The starting design is a 65-residue minibinder that lays two helices against its target, the ferric uptake regulation protein of a Planctomycetota bacterium.

Target: MVPPGESSESCPVEIENELSIVEREMRRRGYRWTAQRQLIARVALSDHSHYSADELMELCRSHDARVSRATVYRTLAMLEDAGFVEGLDTGDGGRKFEHTLGHDHHDHMVCTQCGSITEFRDPELEQRQEAAAARHGFEIQSHSLKLFGRCRDCRSR

Starting design: QSPLERLMPEFLDIFMIVTDALEDAKDKAGGEDAEKIQKIIYAVDRIFDKILPIILELIKKEKNQ

The predicted pose of the binder on its target:
């Protein structure tokens, strides 16, 4: 058990357990589990913020300078396809990613004008989603609500 | 939804298939042959590095039209 005071970062044991799950799923889907993909996955799943592929590449290169942009893009595509990261299109034409399992359930408001992302969690909205699923006999395994619009700053200009 | 955005996953899959095949060949070869295959892998990565920014820029232009 990791002492309190570093709750914003994943525990090393939890990351290794998740990486084992990632390896199994990647191999099941036909992807090779190479050393560079392992490093990229470790960095991608340890960071709880939003990042672009280029930002992830720079973080990975601080650990292994041989990491190429091609390897990062391919690994992110594999992680996203398998559901370990979630991609978010921003309003400026770019793309950001976040670790799916590293966050509590929360939803996103994306400004289509400036690309800012505001995270929110509404327990009443989550309760209504659960109630709707129950009425249809559906088991929710995951969810993500995205609202697209204009942020406060863009609206005031 | 642009044509180029729809092709990006396929583009990434092509490079993944090629590099996975080369890595497999490298693992089986060993020694001097493995070093030669590694140089080919580096060349493939360099080709990707030159093509990817062009594709991303073209996708960006399609979205802005």
């Amino acid at each position: 058990m990791v002492p309190p005071g570093e709750s914003s970062e994943s525990c090393p044991v939890e990351i290794e357990n998740e990486l084992s799950i990632v390896e199994r799923e990647m191999r099941r889907r036909g992807y090779r589990w190479t050393a560079q993909r392992q490093l990229i996955a470790r960095v991608a799943l340890s960071d709880h913020s939003h990042y672009s592929a280029d930002e992830l590449m720079e973080l990975c290169r601080s650990h292994d300078a041989r990491v190429s942009r091609a390897t990062v893009y391919r690994t992110l595509a594999m992680l996203e396809d398998a559901g370990f990261v979630e991609g978010l299109d921003t309003g400026d034409g770019g793309r950001k990613f976040e670790h799916t399992l590293g966050h509590d359930h929360h939803d996103h408001m994306v400004c289509t004008q400036c690309g800012s992302i505001t995270e929110f969690r509404d327990p009443e909205l989550e309760q209504r989603q659960e109630a709707a699923a129950a009425r249809h006999g559906f088991e929710i395994q995951s969810h993500s609500l995205k609202l697209f619009g204009r942020c406060r700053d863009c609206r005031s200009r | 939804q642009s044509p180029l955005e729809r092709l990006m996953p396929e583009f990434l899959d092509i490079f993944m298939i090629v590099t996975d095949a080369l890595e497999d060949a490298k693992d089986k070869a060993g020694g001097e042959d493995a070093e030669k295959i590694q140089k080919i892998i580096y060349a493939v990565d360099r080709i990707f590095d030159k093509i990817l920014p062009i594709i991303l820029e073209l996708i960006k232009k399609e979205k802005n039209q």

On the binder's first helix, L12, F15, M16 and T19 gather around the target's R74, while D20 and D27 form salt bridges with its R37 and R32. On the second helix, D45 pairs with R74, and F48, L52 and L56 lie against the target's Y73. All structures and changes in binding described here are computed, and none has been confirmed by measurement. Replacements are always in the binder, and each candidate is compared with the working design, the best so far.

Suppose M16D were present. Would the design be expected to bind more poorly?

Prediction: Yes, more poorly. On the first helix, M16 rests against the target's Y31, R74 and M78. Aspartate is short and charged, probably a poor match for this partly greasy patch, but the candidate cannot be placed reliably enough to tell.

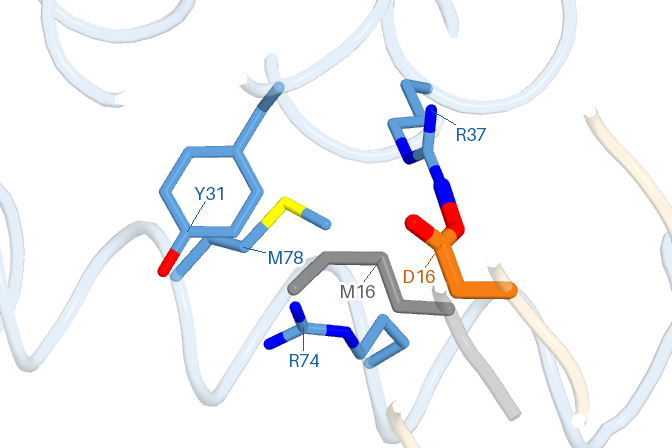
M16D near the target's Y31, R37, R74 and M78, with the old side chain gray, the new one orange and target residues blue. In every panel, a dashed line is a polar contact in that particular model; the text counts only contacts that most of the models share.

Compare M16L/L56A with the working design: which is modelled to bind more tightly?

Prediction: The working design. Leucine keeps position 16 hydrophobic but changes its shape, and alanine removes most of the side chain that meets the target's Y73. Either could cost packing, though the binding arrangement is uncertain.

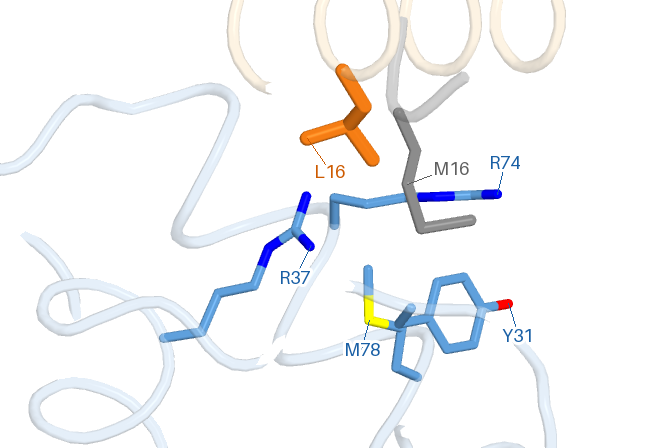
M16L beside the target's Y31, R37, R74 and M78.

In predicted binding, is L52E an improvement or a regression?

Prediction: A regression. L52, on the second helix, leans on the target's R69 and Y73. Glutamate might pair with the arginine, but no dependable complex emerges, which suggests that nonpolar packing is worth more here.

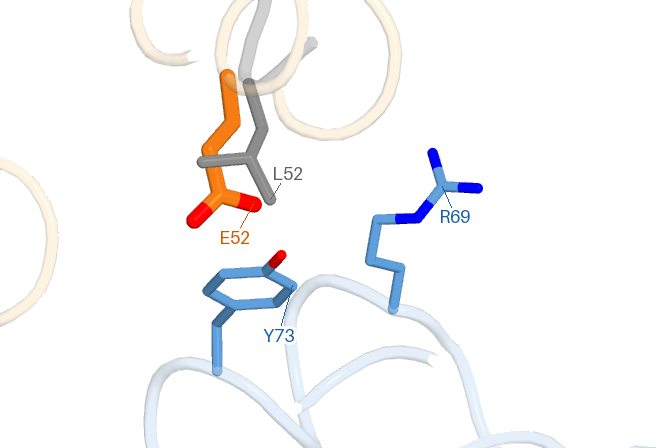
L52E, laid onto the earlier design's pose, with the target's R69 and Y73.

Does F15E/M16S compromise modelled recognition of the target?

Prediction: Yes, it does. F15 has a backbone hydrogen bond to the target's R74, and M16 lies against the same arginine. Making both polar strips hydrophobic surface from the first helix, although the candidate's placement is too doubtful to show what matters.

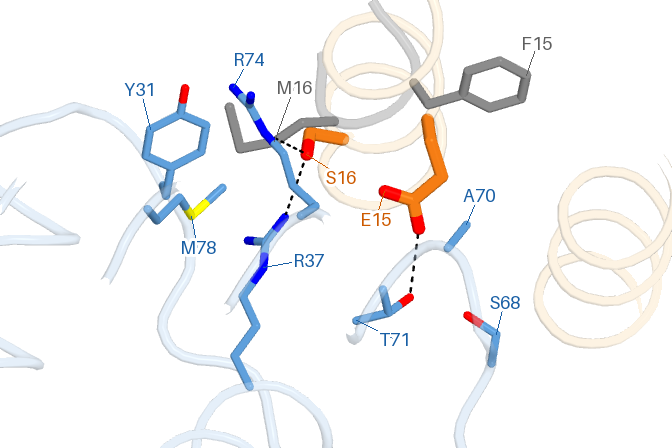
F15E/M16S amid the target's Y31, R37, S68, A70, T71, R74 and M78.

Is binding expected to be enhanced by D24E?

Prediction: No, it is essentially unaltered. Either acid only grazes the target's R32, so the longer reach appears to add nothing. M16 slips away from the target's M78 without evident cost, and the starting design stays in place.

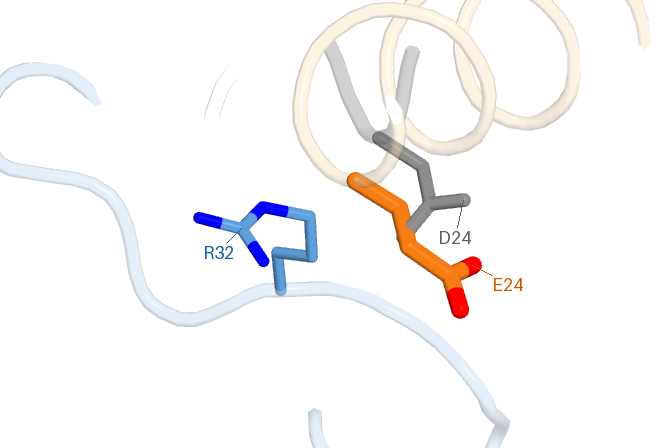
D24E next to the target's R32.

Suppose F15E/D45Q were present. Would the predicted binding be poorer?

Prediction: No, far better. E15 gives up the backbone hydrogen bond to the target's R74, instead touching A70 and hydrogen bonding to T71. On the second helix, Q45 trades the salt bridge with R74 for hydrogen bonds to Q36 and T71, staying against S68. The binder's D49 also engages the target's S68 and the backbone of R69.

This polar network plausibly seats the helices better, though neither replacement can be credited alone. Both enter the working design.

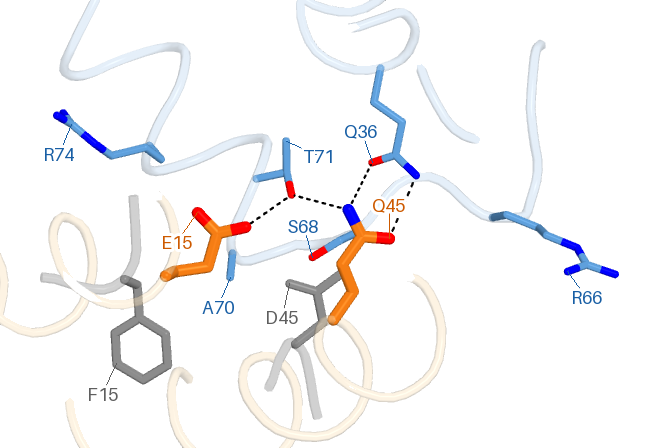
F15E/D45Q among the target's Q36, R66, S68, A70, T71 and R74.

Compare L52I/K63R with the working design: which should hold the target more tightly?

Prediction: The working design. I52 still meets the target's R69 and A70 but loses Y73, perhaps because isoleucine branches closer to the backbone. Near the binder's end, R63 hydrogen bonds to the backbone of the target's G93, which lysine only brushed. That apparently cannot offset the losses, which include hydrogen bonds to the target's T71 and S68.

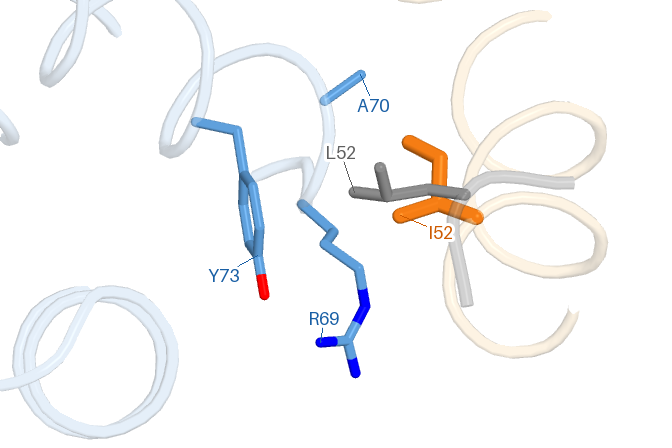
L52I with the target's R69, A70 and Y73.

For computed binding, is D20Q/L56R a step forward or back?

Prediction: A step back. Neutral Q20 loses the salt bridge to the target's R37 and most contact with R32. R56 stays against Y73, hydrogen bonds to it and pairs with the target's D54, but the binder's hydrogen bonds to T71 disappear. New contacts at the edge may be poor compensation for central ones.

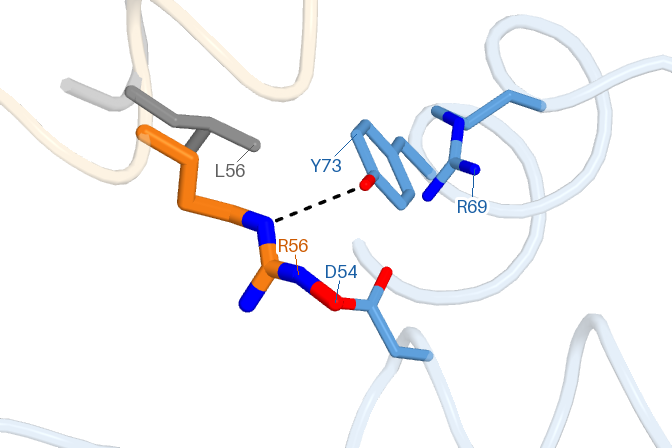
L56R with the target's D54, R69 and Y73.

Does E23S/D27Q compromise predicted recognition?

Prediction: Yes, severely. Late in the first helix, E23 lies against the target's R32 and T34, and D27 forms a salt bridge with R32. Removing both charges may leave that arginine poorly matched, but the model offers no trustworthy arrangement to inspect.

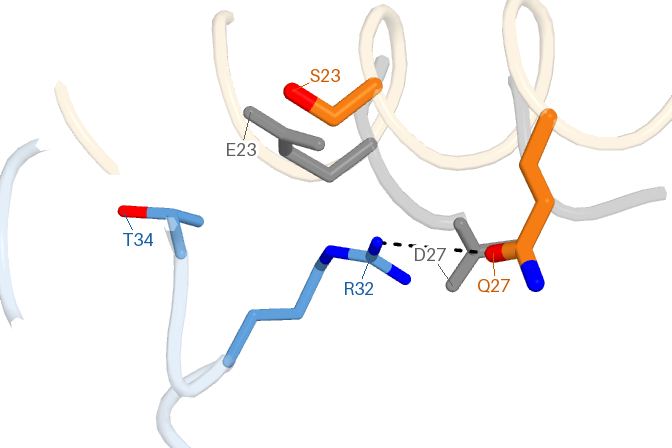
E23S/D27Q near the target's R32 and T34.

Is modelled binding enhanced by M16W?

Prediction: Yes, greatly. Methionine reaches the target's Y31 and R74 in the working design, whereas tryptophan also spans M26, R37, T75 and M78. Its broad ring likely fills the site, offering a flat face suited to nonpolar groups and arginines alike. The binder's D20 gains a hydrogen bond to the backbone of the target's R32, and its Y42 gains one to R66. W16 is carried forward.

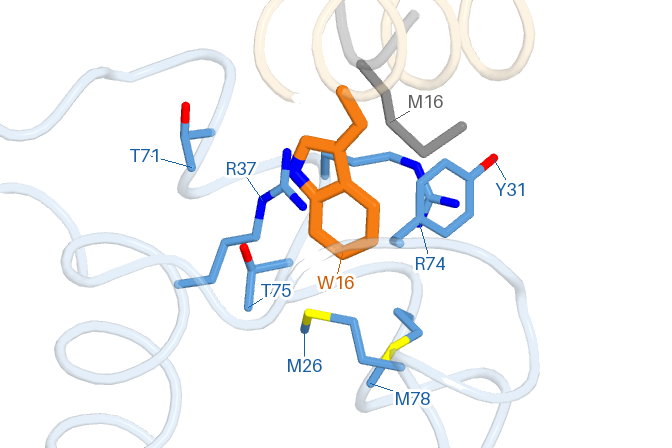
M16W among the target's M26, Y31, R37, T71, R74, T75 and M78.

Suppose E15H/W16D were present. Would we expect a poorer binder?

Prediction: Yes, a much poorer one. H15 stays against the target's A70 and T71 but lacks the hydrogen bond. D16 forms salt bridges with R37 and R74 while abandoning M26, Y31, T75 and M78. Together with the earlier M16D, this suggests that matching charges cannot substitute for filling the site.

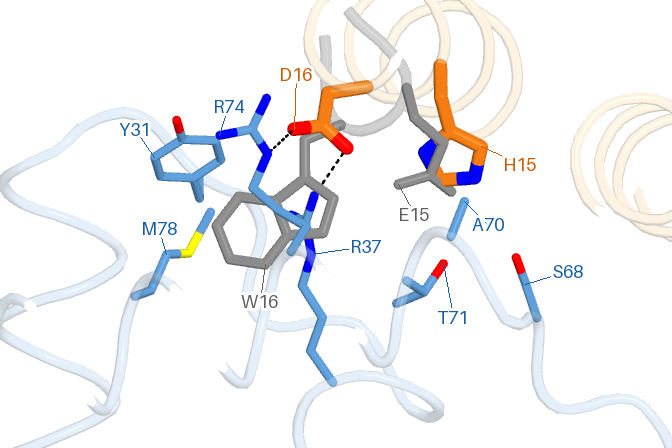
E15H/W16D amid the target's Y31, R37, S68, A70, T71, R74 and M78.

Compare T19E with the working design: which has the tighter computed binding?

Prediction: The working design, by a wide margin. One turn beyond W16, glutamate turns threonine's hydrogen bond with the target's R37 into a salt bridge. However, E15 loses the target's T71 and W16 loses M78. The longer, charged side chain may disturb how its neighbors settle.

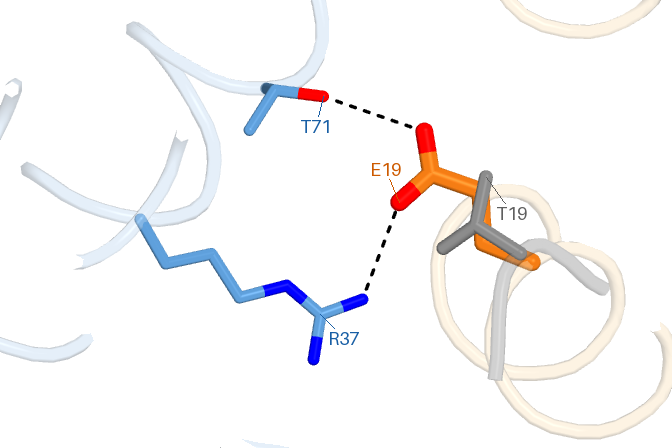
T19E with the target's R37 and T71.

In expected binding, is W16T/D20Y an improvement or a regression?

Prediction: A large regression. Threonine is too small to cover the tryptophan's site, and tyrosine lacks the charge that pairs D20 with the target's R37. Both are plausible causes, and the candidate's position on the target remains unresolved.

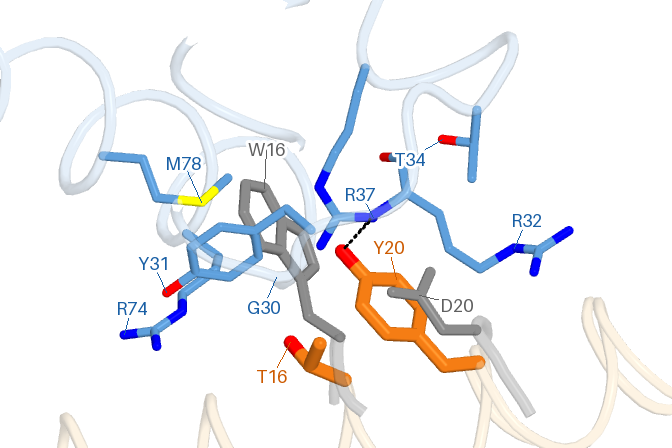
W16T/D20Y near the target's G30, Y31, R32, T34, R37, R74 and M78.

Does Y42P/Q45D compromise recognition in the model?

Prediction: Yes, badly. P42 loses tyrosine's packing and hydrogen bond with the target's R66, while D45 keeps S68 but loses Q36. Proline lacks the backbone hydrogen that a helix needs, so it may also distort the second helix. Contacts loosen on the first helix too, and the replacements' shares cannot be separated.

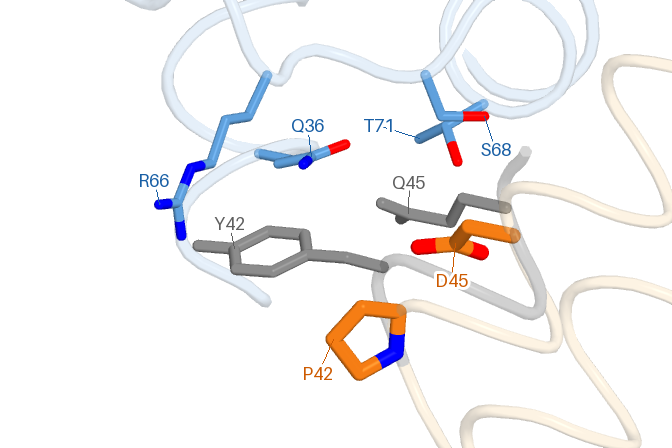
Y42P/Q45D with the target's Q36, R66, S68 and T71.

Is predicted binding enhanced by D24K/D49S?

Prediction: No, it is sharply diminished. D24 by now forms a salt bridge with the target's R32, which the like-charged lysine scarcely approaches. S49 preserves hydrogen bonds to the target's S68 and the backbone of R69 and A70, but loses the packing there and the salt bridge to R61. Taking two acids away from an arginine-rich surface is the likely cost.

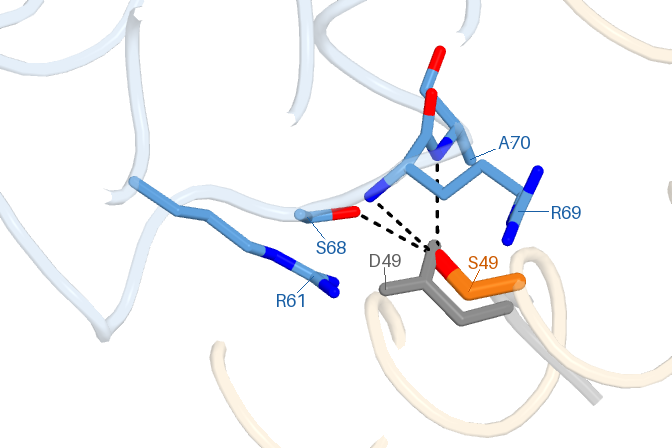
D49S with the target's R61, S68, R69 and A70.

Suppose E15F/P53D were present. Would the design be modelled as a poorer binder?

Prediction: No, a better one. The restored F15 rests on the target's A70 and T71 without glutamate's hydrogen bond, so that bond seems dispensable. D53 forms a salt bridge with the target's R69, which proline hardly reached, and removing proline may also steady the second helix. Either replacement could be responsible, and both join the working design.

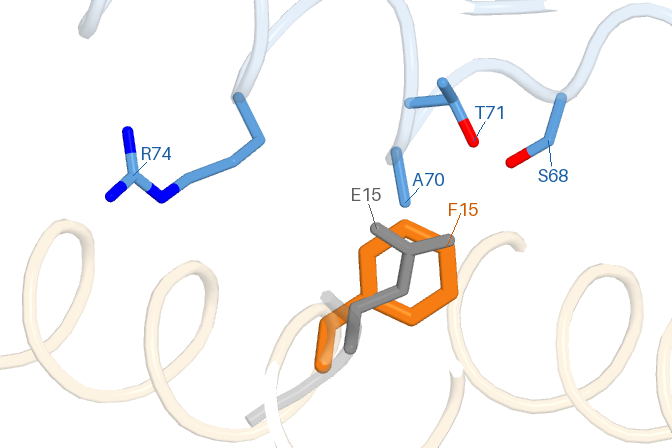
E15F with the target's S68, A70, T71 and R74.

Compare W16F with the working design: which is expected to bind more tightly?

Prediction: Neither; they look equivalent. Phenylalanine keeps the target's Y31, R37 and R74 and adds T71, while giving up M26, T75 and M78. The binder's T19 also regains a hydrogen bond to R37. An aromatic face seems to matter more than tryptophan's full reach. W16 stays.

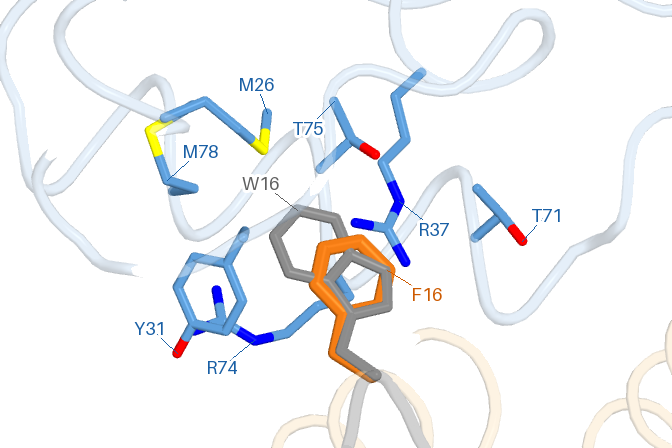
W16F among the target's M26, Y31, R37, T71, R74, T75 and M78.

In modelled binding, is Y42V a gain or a loss?

Prediction: Neither; it performs on par. Valine has no lasting contact with the target's R66, and Q45 loses its hydrogen bond to Q36, so these contacts seem expendable here. That makes proline's effect on the helix, or the acid at 45, a likelier explanation for the earlier Y42P/Q45D result. Y42 is retained.

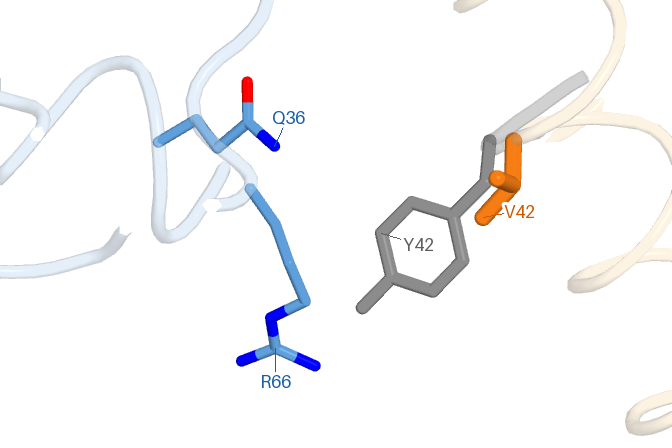
Y42V with the target's Q36 and R66.

Does D27L compromise computed recognition of the target?

Prediction: No, recognition is about the same. Leucine gives up the salt bridge and only skims the target's R32, perhaps tolerably because the binder's D20, E23 and D24 remain nearby. D27 is kept.

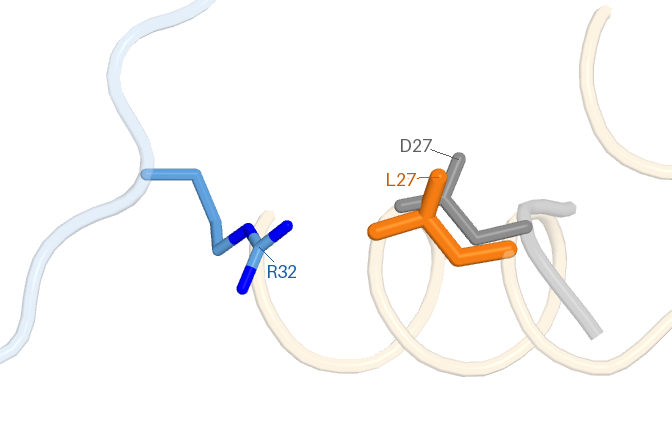
D27L next to the target's R32.

The best design overall is the working design reached with E15F/P53D. It differs from the start by M16W/D45Q/P53D, with position 15 back to phenylalanine. It is predicted to bind far better than the start, and its interface is modelled with confidence.

Final design: QSPLERLMPEFLDIFWIVTDALEDAKDKAGGEDAEKIQKIIYAVQRIFDKILDIILELIKKEKNQ

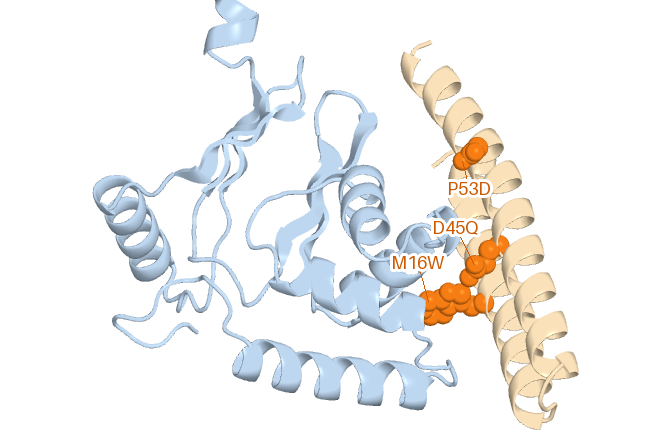
The whole final complex, with the target pale blue, the binder pale orange and side chains that differ from the start as orange spheres.

What does this target want from a binder? Above all, the predictions favor an aromatic side chain at binder position 16, tryptophan or phenylalanine, against the target's Y31, R37 and R74. They also favor keeping the small threonine at 19 and leucine at 52, against the target's R69, A70 and Y73.

Around that core, they lean toward acids facing the target's arginines: D20 at R37, E23 and D24 at R32, D49 at R61 and D53 at R69. Neutral Q45 by the target's S68, F15 over A70 and T71, and L56 on Y73 complete the preferred surface. The support for all these comes from paired replacements, so each one's contribution is less certain. Positions 27 and 42 appear more forgiving.

The predictions argue against small polar residues at 16, glutamate at 19 or 52, proline at 42, and removing acids in pairs. Even on this positively charged surface, a new salt bridge is not expected to help when it costs the packing around it.